# Fitting a helical minibinder to a Streptomycetaceae transcriptional regulator

How can a small protein cover greasy side chains without stranding the charges beside them? Burying hydrocarbon generally favors binding, while burying a polar group without a partner carries a cost. That is the problem posed by our target, a transcriptional regulator from Streptomycetaceae (possibly a single domain of it), whose site mixes both kinds of residue.

Target sequence: MSPYAARASTSSAQPSARRRPGGKREIIGAVALQGATELAVAVRAATAAADGPRARVTALARGYLDFAERNPAVYDALFQLDGGLAYAQEDTPEPLKDAFAALLESLGEVARDGVDQGMFTEVFWACLHGLATLTRAGRLPPEDTERRVQLLVDRLAVV

Starting binder, 65 residues: MSPETREWLEEMVEKYEELLEEIERELAELEAEGGDEEEIELLELARDVVADRIEELKAILREDQ

This is the structural model for those sequences.
Amino acid sequence: MSPYAARASTSSAQPSARRRPGGKREIIGAVALQGATELAVAVRAATAAADGPRARVTALARGYLDFAERNPAVYDALFQLDGGLAYAQEDTPEPLKDAFAALLESLGEVARDGVDQGMFTEVFWACLHGLATLTRAGRLPPEDTERRVQLLVDRLAVV
Amino acid sequence: MSPETREWLEEMVEKYEELLEEIERELAELEAEGGDEEEIELLELARDVVADRIEELKAILREDQ
């Protein structure tokens, strides 16, 4: 699968959606949404060549952590820019839903029987986020990242 | 780099450049109004994020030549 640009609406396609103070939040939200688009592409690219569910989850974890390390400002925008975005709701913007779907595509395959795949994906994602942020904050040695990934996959992915 | 990947990166740069123009427009408006300092700081952060990303993507495009 080749990466390709999302054909989503951009702020430039809507020259004046609001003429009220809320417009600043909408622009800030658009930055976060663009970051979500990039994350979804990066995760899918990382998993595209992997053979089998364990390999895909391992590639997902590596790709996620690599994205966060190489794109720290964009990664942080997803969590720190309060653009008034809805999360985990019916009205969640499509780029956020798609970023989560990119994770679920691989993680759903390795959830234990009887476990909500979405909830499992959320837990695994929280672990990746913690690894990314703690490593960048200097709290975890980066040379051990691969060992942490293998431990995470070994304990959480049923394969 | 495949031509499809290069085209995608160029489109991403274009999208970020459009966002940057919107951010700069909003900052100019807030400065003219004497706007809320917290809102200015948030937009300045968003500007810095977008500007850094544009530079990173353009560097990738230059290295492919």

All structures and binding changes here come from computer prediction, with no laboratory measurement. Each variant is made from, and compared with, the best design so far, called the template. Substitutions are always in the binder, and target residues are identified as such.

## 1. M12F

M12 lies in the binder's first helix, and its contacts are unknown because the starting design has no reliable placement on the target. What happens when a rigid ring replaces this flexible chain?

Predicted affinity is higher, and this variant becomes the template. F12 rests against target E38 and V41, probably offering a broad, flat face to their hydrocarbon portions.

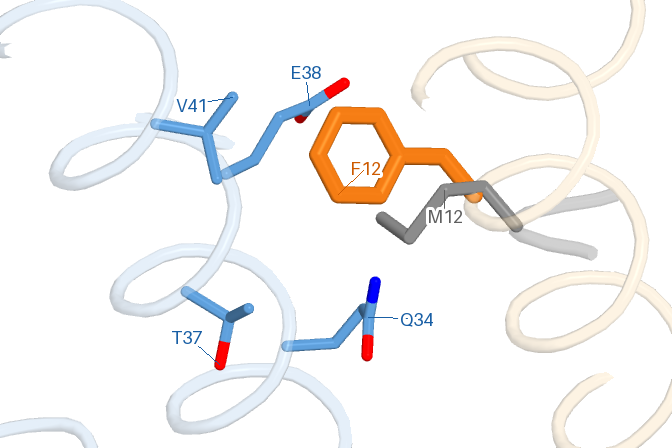
M12F near target Q34, T37, E38 and V41, with the old side chain gray, the new one orange and target residues blue. These views use one predicted model apiece and draw its polar contacts as dashes; the text counts only contacts that most of the models share.

## 2. L57Y

L57, in the second helix, only grazes target E38. How does a larger, more polar tyrosine fare?

It is expected to hurt, and the binder's position becomes uncertain. So faint an original contact does little to explain the loss.

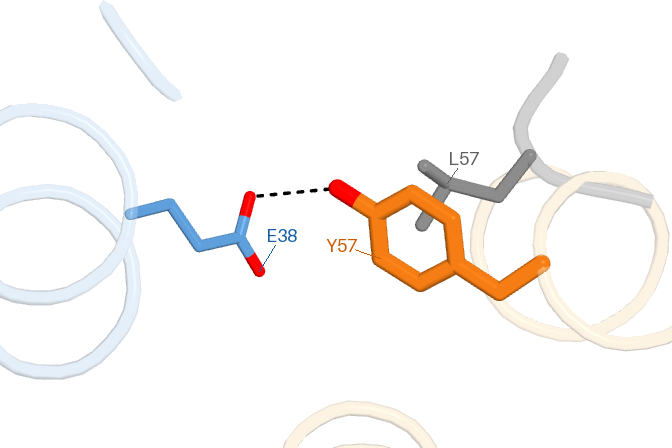
L57Y beside target E38.

## 3. E56D

Neighboring E56 brushes target R70 and N71. Does shortening it by one carbon matter?

Predicted affinity is about the same, so the template stays. D56 still brushes R70, suggesting that the exact reach of this acid matters little.

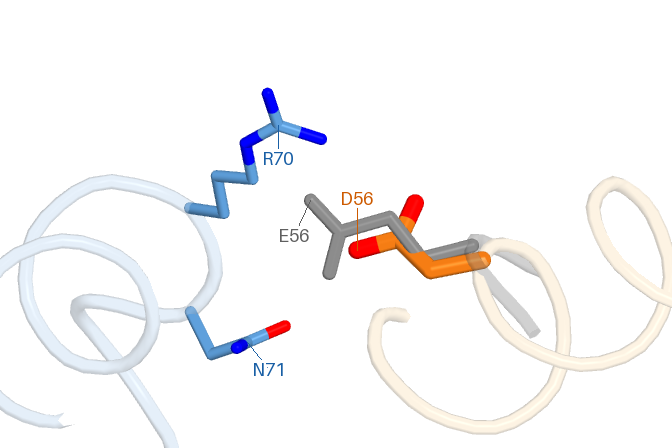
E56D with target R70 and N71.

## 4. Y16R

Y16, in the first helix, lies against target Q34 and E38 and hydrogen-bonds to the latter. What does a positive charge do beside that acid?

The result is a large predicted loss, with no dependable binding mode. Arginine could in principle pair with E38, but it probably cannot reproduce tyrosine's combination of ring packing and a well-placed hydroxyl.

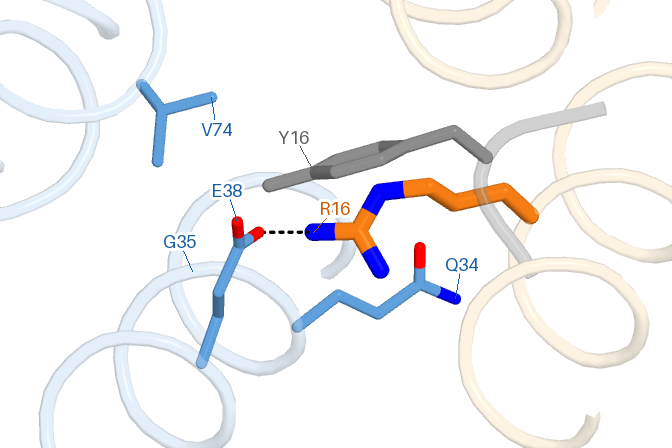
Y16R among target Q34, G35, E38 and V74.

## 5. E29L/E39T/L42F/L45M

In the first helix, E29 skims target R20. In the second, E39 contacts target K24, L42 contacts target K24 and I28, and L45 meets target L81. What follows from making this group less acidic and reshaping its leucines?

The variant is much less likely to bind, by the model, and has no settled position. Removing acids near basic target residues may contribute, but the four effects cannot be separated.

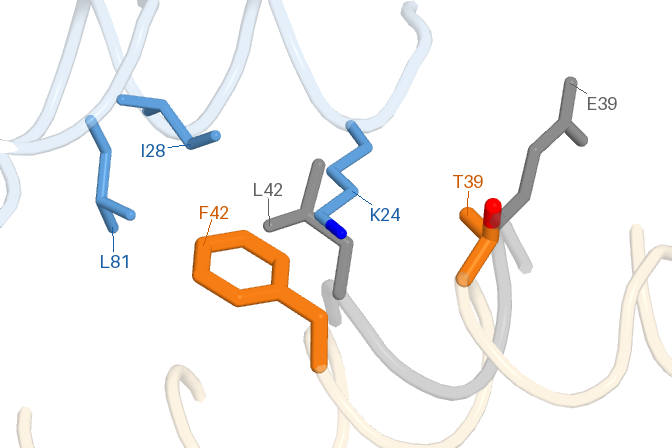
L42F and E39T near target K24, I28 and L81.

## 6. L43E

L43, in the second helix, sits against target K24 and I28. Given a lysine and an isoleucine as neighbors, how does glutamate compare?

It is predicted to destabilize the complex severely, leaving the placement unresolved. Any attraction to K24 is apparently outweighed by losing nonpolar contact with I28 and the lysine's carbon chain.

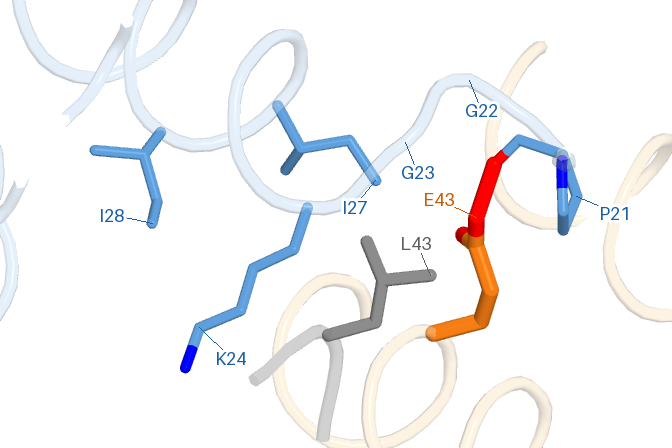
L43E by target P21, G22, G23, K24, I27 and I28.

## 7. Y16K/L19V/E39K/L42I

L19, in the first helix, covers target A30 and V31. Y16 touches target Q34 and E38, while E39 and L42 meet target K24. What do two lysines and two beta-branched residues bring?

Predicted affinity is far lower, and no clear arrangement emerges. Losing Y16's ring, shortening L19 and placing a like charge near target K24 are all plausible causes.

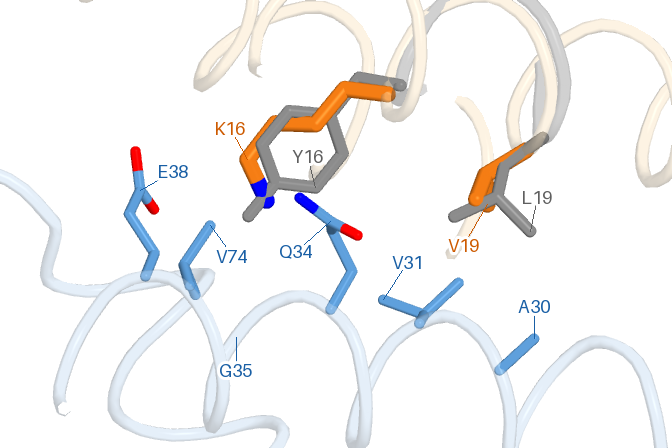
Y16K and L19V, laid onto the template's pose, with target A30, V31, Q34, G35, E38 and V74.

## 8. F12Y

F12 contacts target E38 and V41. What difference does one added hydroxyl make?

It brings a predicted loss, and the binder no longer docks convincingly. The hydroxyl may be crowded, or shed water without finding a partner.

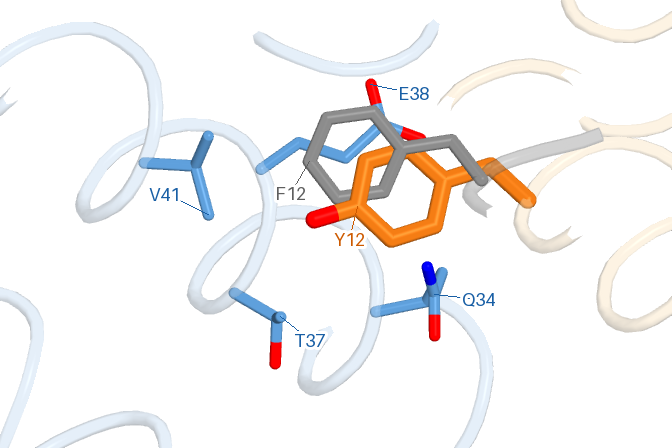
F12Y with target Q34, T37, E38 and V41.

## 9. F12I/E39D/R53E/E56Q

R53, in the second helix, forms a salt bridge with target E38, hydrogen-bonds to target N71 and contacts target V74. Here its charge reverses, while F12 (on target E38 and V41) loses its ring, E39 (on target K24) shortens and peripheral E56 turns neutral. What is the net effect?

The combination is expected to hurt, and its placement is unreliable. Repulsion between E53 and target E38 is a reasonable suspect, though the missing ring could matter too.

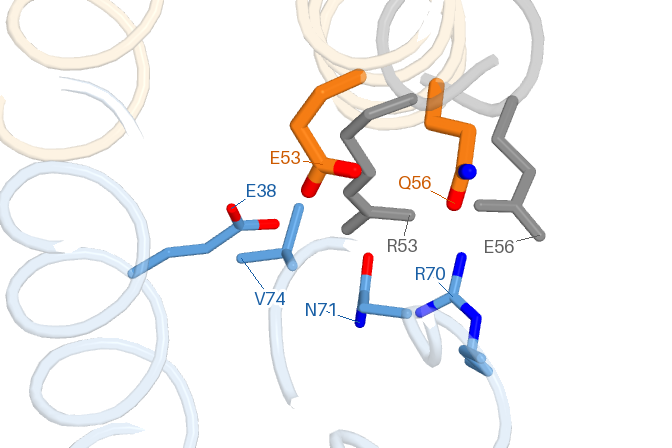
R53E and E56Q near target E38, R70, N71 and V74.

## 10. F12K/E29I/L43Y/E56Q

F12 leans on target E38 and V41, and L43 on target K24 and I28, whereas E29 and E56 make only glancing contacts. How does the binder respond when all four change?

Predicted affinity drops sharply, with no trustworthy pose. Changes at 12 and 43 also bring predicted losses when made singly to this template, making those positions the likelier causes.

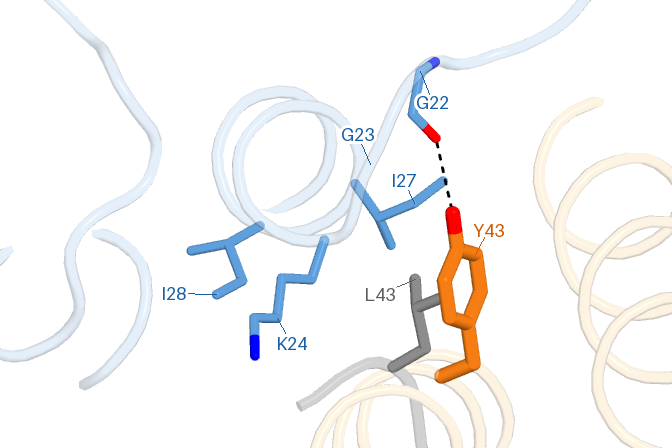
L43Y beside target G22, G23, K24, I27 and I28.

## 11. E56W

E56 makes slight contact with target R70 and N71. What about a big aromatic ring at this edge?

Tryptophan is expected to hurt badly, and the binding mode becomes unclear. Since aspartate is tolerated, the added bulk or the lost charge may be responsible, though such light contacts cannot settle it.

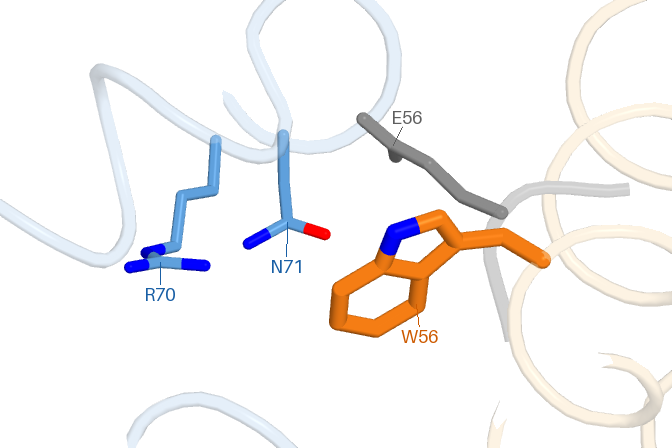
E56W with target R70 and N71.

## 12. L43Q

L43 again gives up its place against target K24 and I28. How does a polar but uncharged residue behave there?

It too produces a large predicted loss and an uncertain placement. Glutamine and glutamate both fare poorly, pointing to a need for leucine's nonpolar shape.

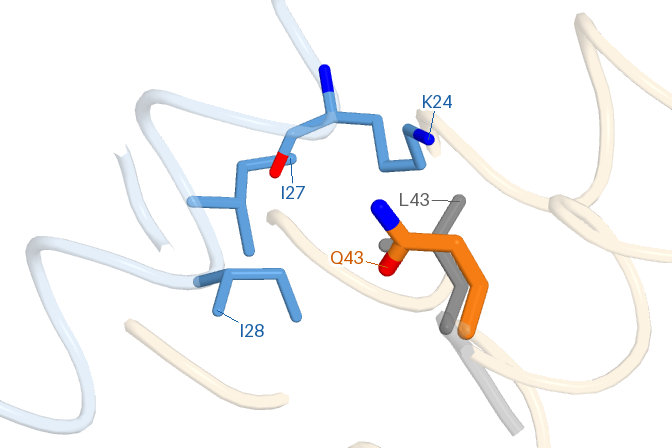
L43Q, laid onto the template's pose, with target K24, I27 and I28.

## 13. V50S

V50, in the second helix, presses on target V31. What happens when it becomes small and polar?

The substitution is predicted to stabilize the complex and joins the template. S50 hardly reaches V31, but contacts appear along the first helix: E22 meets target I27, L30 meets target K24, and E26 forms a salt bridge with that lysine. The smaller side chain may let the binder settle differently.

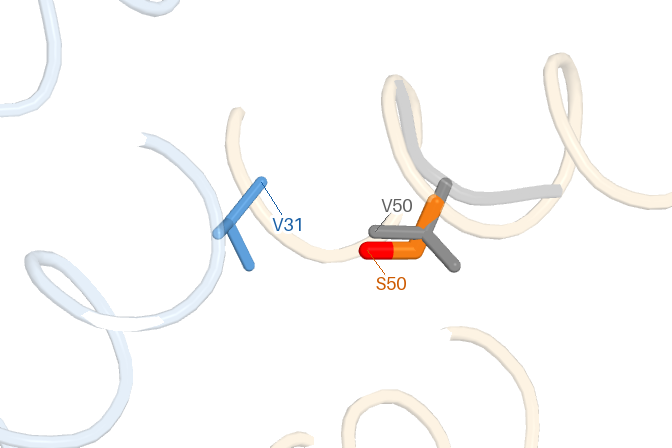
V50S opposite target V31.

## 14. L42E

In the new template, L42 contacts target I28. What does an acid do here, with target K24 nearby?

The variant is far less likely to bind, by the model. E42 keeps touching I28 and forms a salt bridge with K24, but E26 and L30 lose their links to that lysine, and A46 leaves target L81. One reading is that the two acids compete for a single partner.

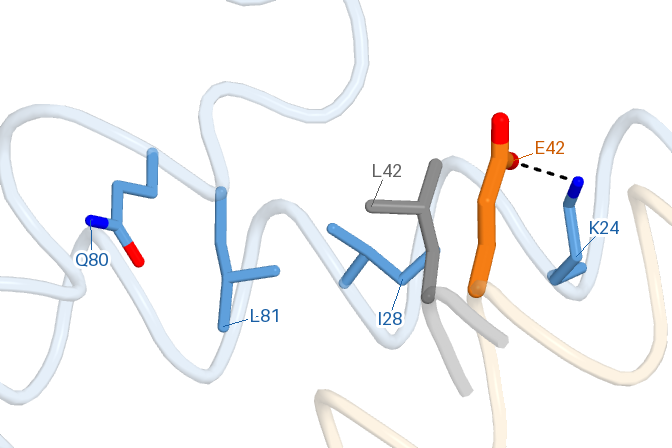
L42E among target K24, I28, Q80 and L81.

## 15. I23A

I23, in the first helix, lies against target I27. How does trimming it to alanine play out?

Predicted affinity is lower. A23 scarcely reaches I27, L43 shifts from target I28 to I27, and both the E26 salt bridge and A46's contact with target L81 disappear. Isoleucine's bulk seems to keep its neighbors in place.

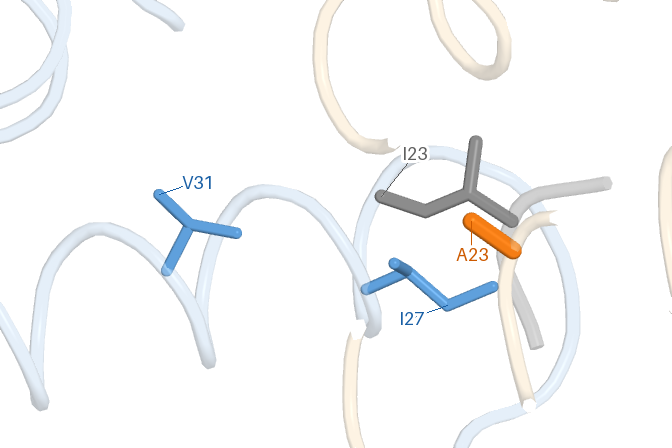
I23A with target I27 and V31.

## 16. K15T/Y16Q/R25Y/L30Y

All four positions are in the first helix. K15 and Y16 contact target Q34, Y16 also bonds to target E38, L30 touches target K24, and R25 has no consistent partner. What comes of removing one tyrosine and adding two elsewhere?

A steep predicted loss follows, without a well-defined complex. This fits the other replacements of Y16, although its share cannot be isolated.

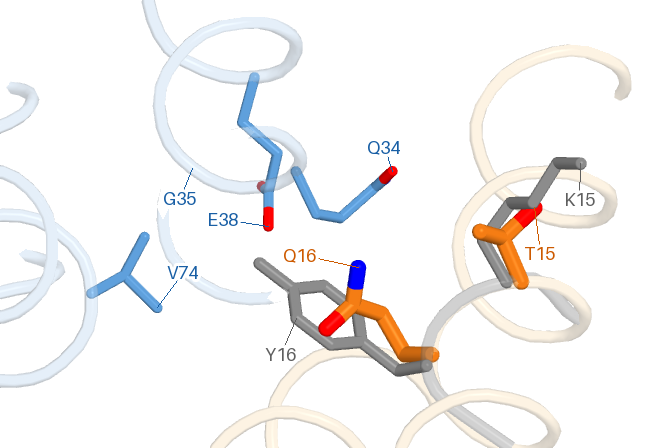
Y16Q and K15T, laid onto the template's pose, with target Q34, G35, E38 and V74.

## 17. L9Y/E26L/E33D/L42E

L9 and E33, in the first helix, have no lasting target contacts. E26 pairs with target K24, and L42 touches target I28. How does L42E fare in this company?

Together the substitutions give a predicted gain, and all four are kept. L26 lies against target K24 and I27, while E42 contacts target I28 and D82 and hydrogen-bonds to the D82 backbone. Y9 and D33 still lack regular partners. Removing E26 may end the competition between acids, but no single substitution can claim the credit.

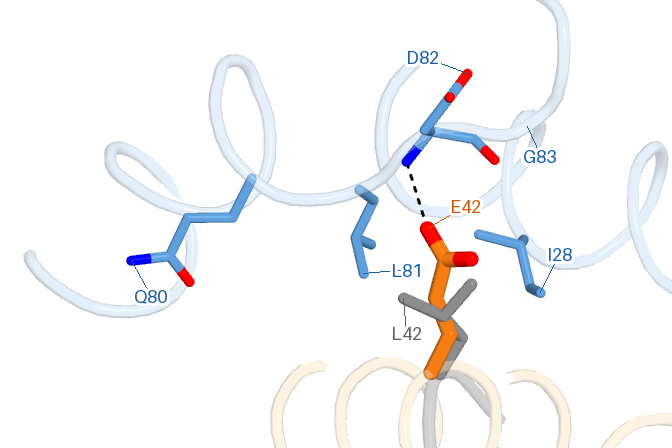
L42E with target I28, Q80, L81, D82 and G83.

## What this target wants

The best design overall is variant 17, which carries L9Y/M12F/E26L/E33D/L42E/V50S. It has a confidently modelled interface and is far more likely to bind than the starting design, by the model.

Final sequence: MSPETREWYEEFVEKYEELLEEIERLLAELEADGGDEEEIEELELARDVSADRIEELKAILREDQ

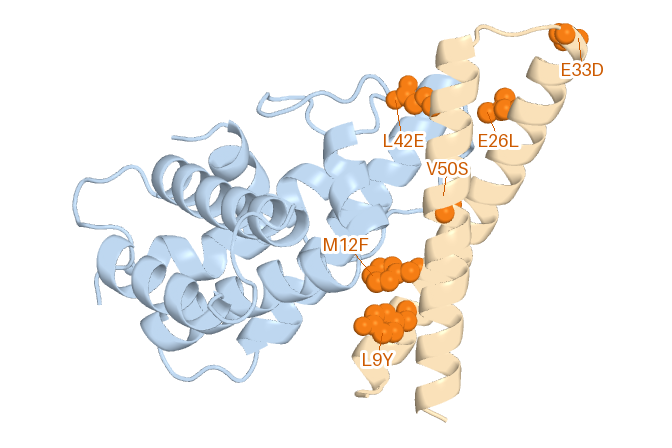
The final complex, with the target pale blue, the binder pale orange and side chains that differ from the start as orange spheres.

The predictions favor two distinct aromatics on the binder's first helix: F12 against target E38 and V41, and Y16 against target Q34 and E38, with a hydrogen bond to the acid. They also favor the aliphatic I23 and L43 over target I27, I28 and K24, and a small serine at 50, opposite target V31.

Other modelled contacts are not tested singly. L19 and V49 cover target V31, W8 meets target V41, L45 and A46 meet target L81, and R53 supplies a positive charge to target E38. Glutamate at 42 is favored only in the combination that includes L26.

The predictions argue against a hydroxyl on the ring at 12, arginine at 16, alanine at 23, polar residues at 43, and large aromatics at 56 or 57. Above all, they discourage giving up a well-fitted ring or leucine merely because an opposite charge lies nearby.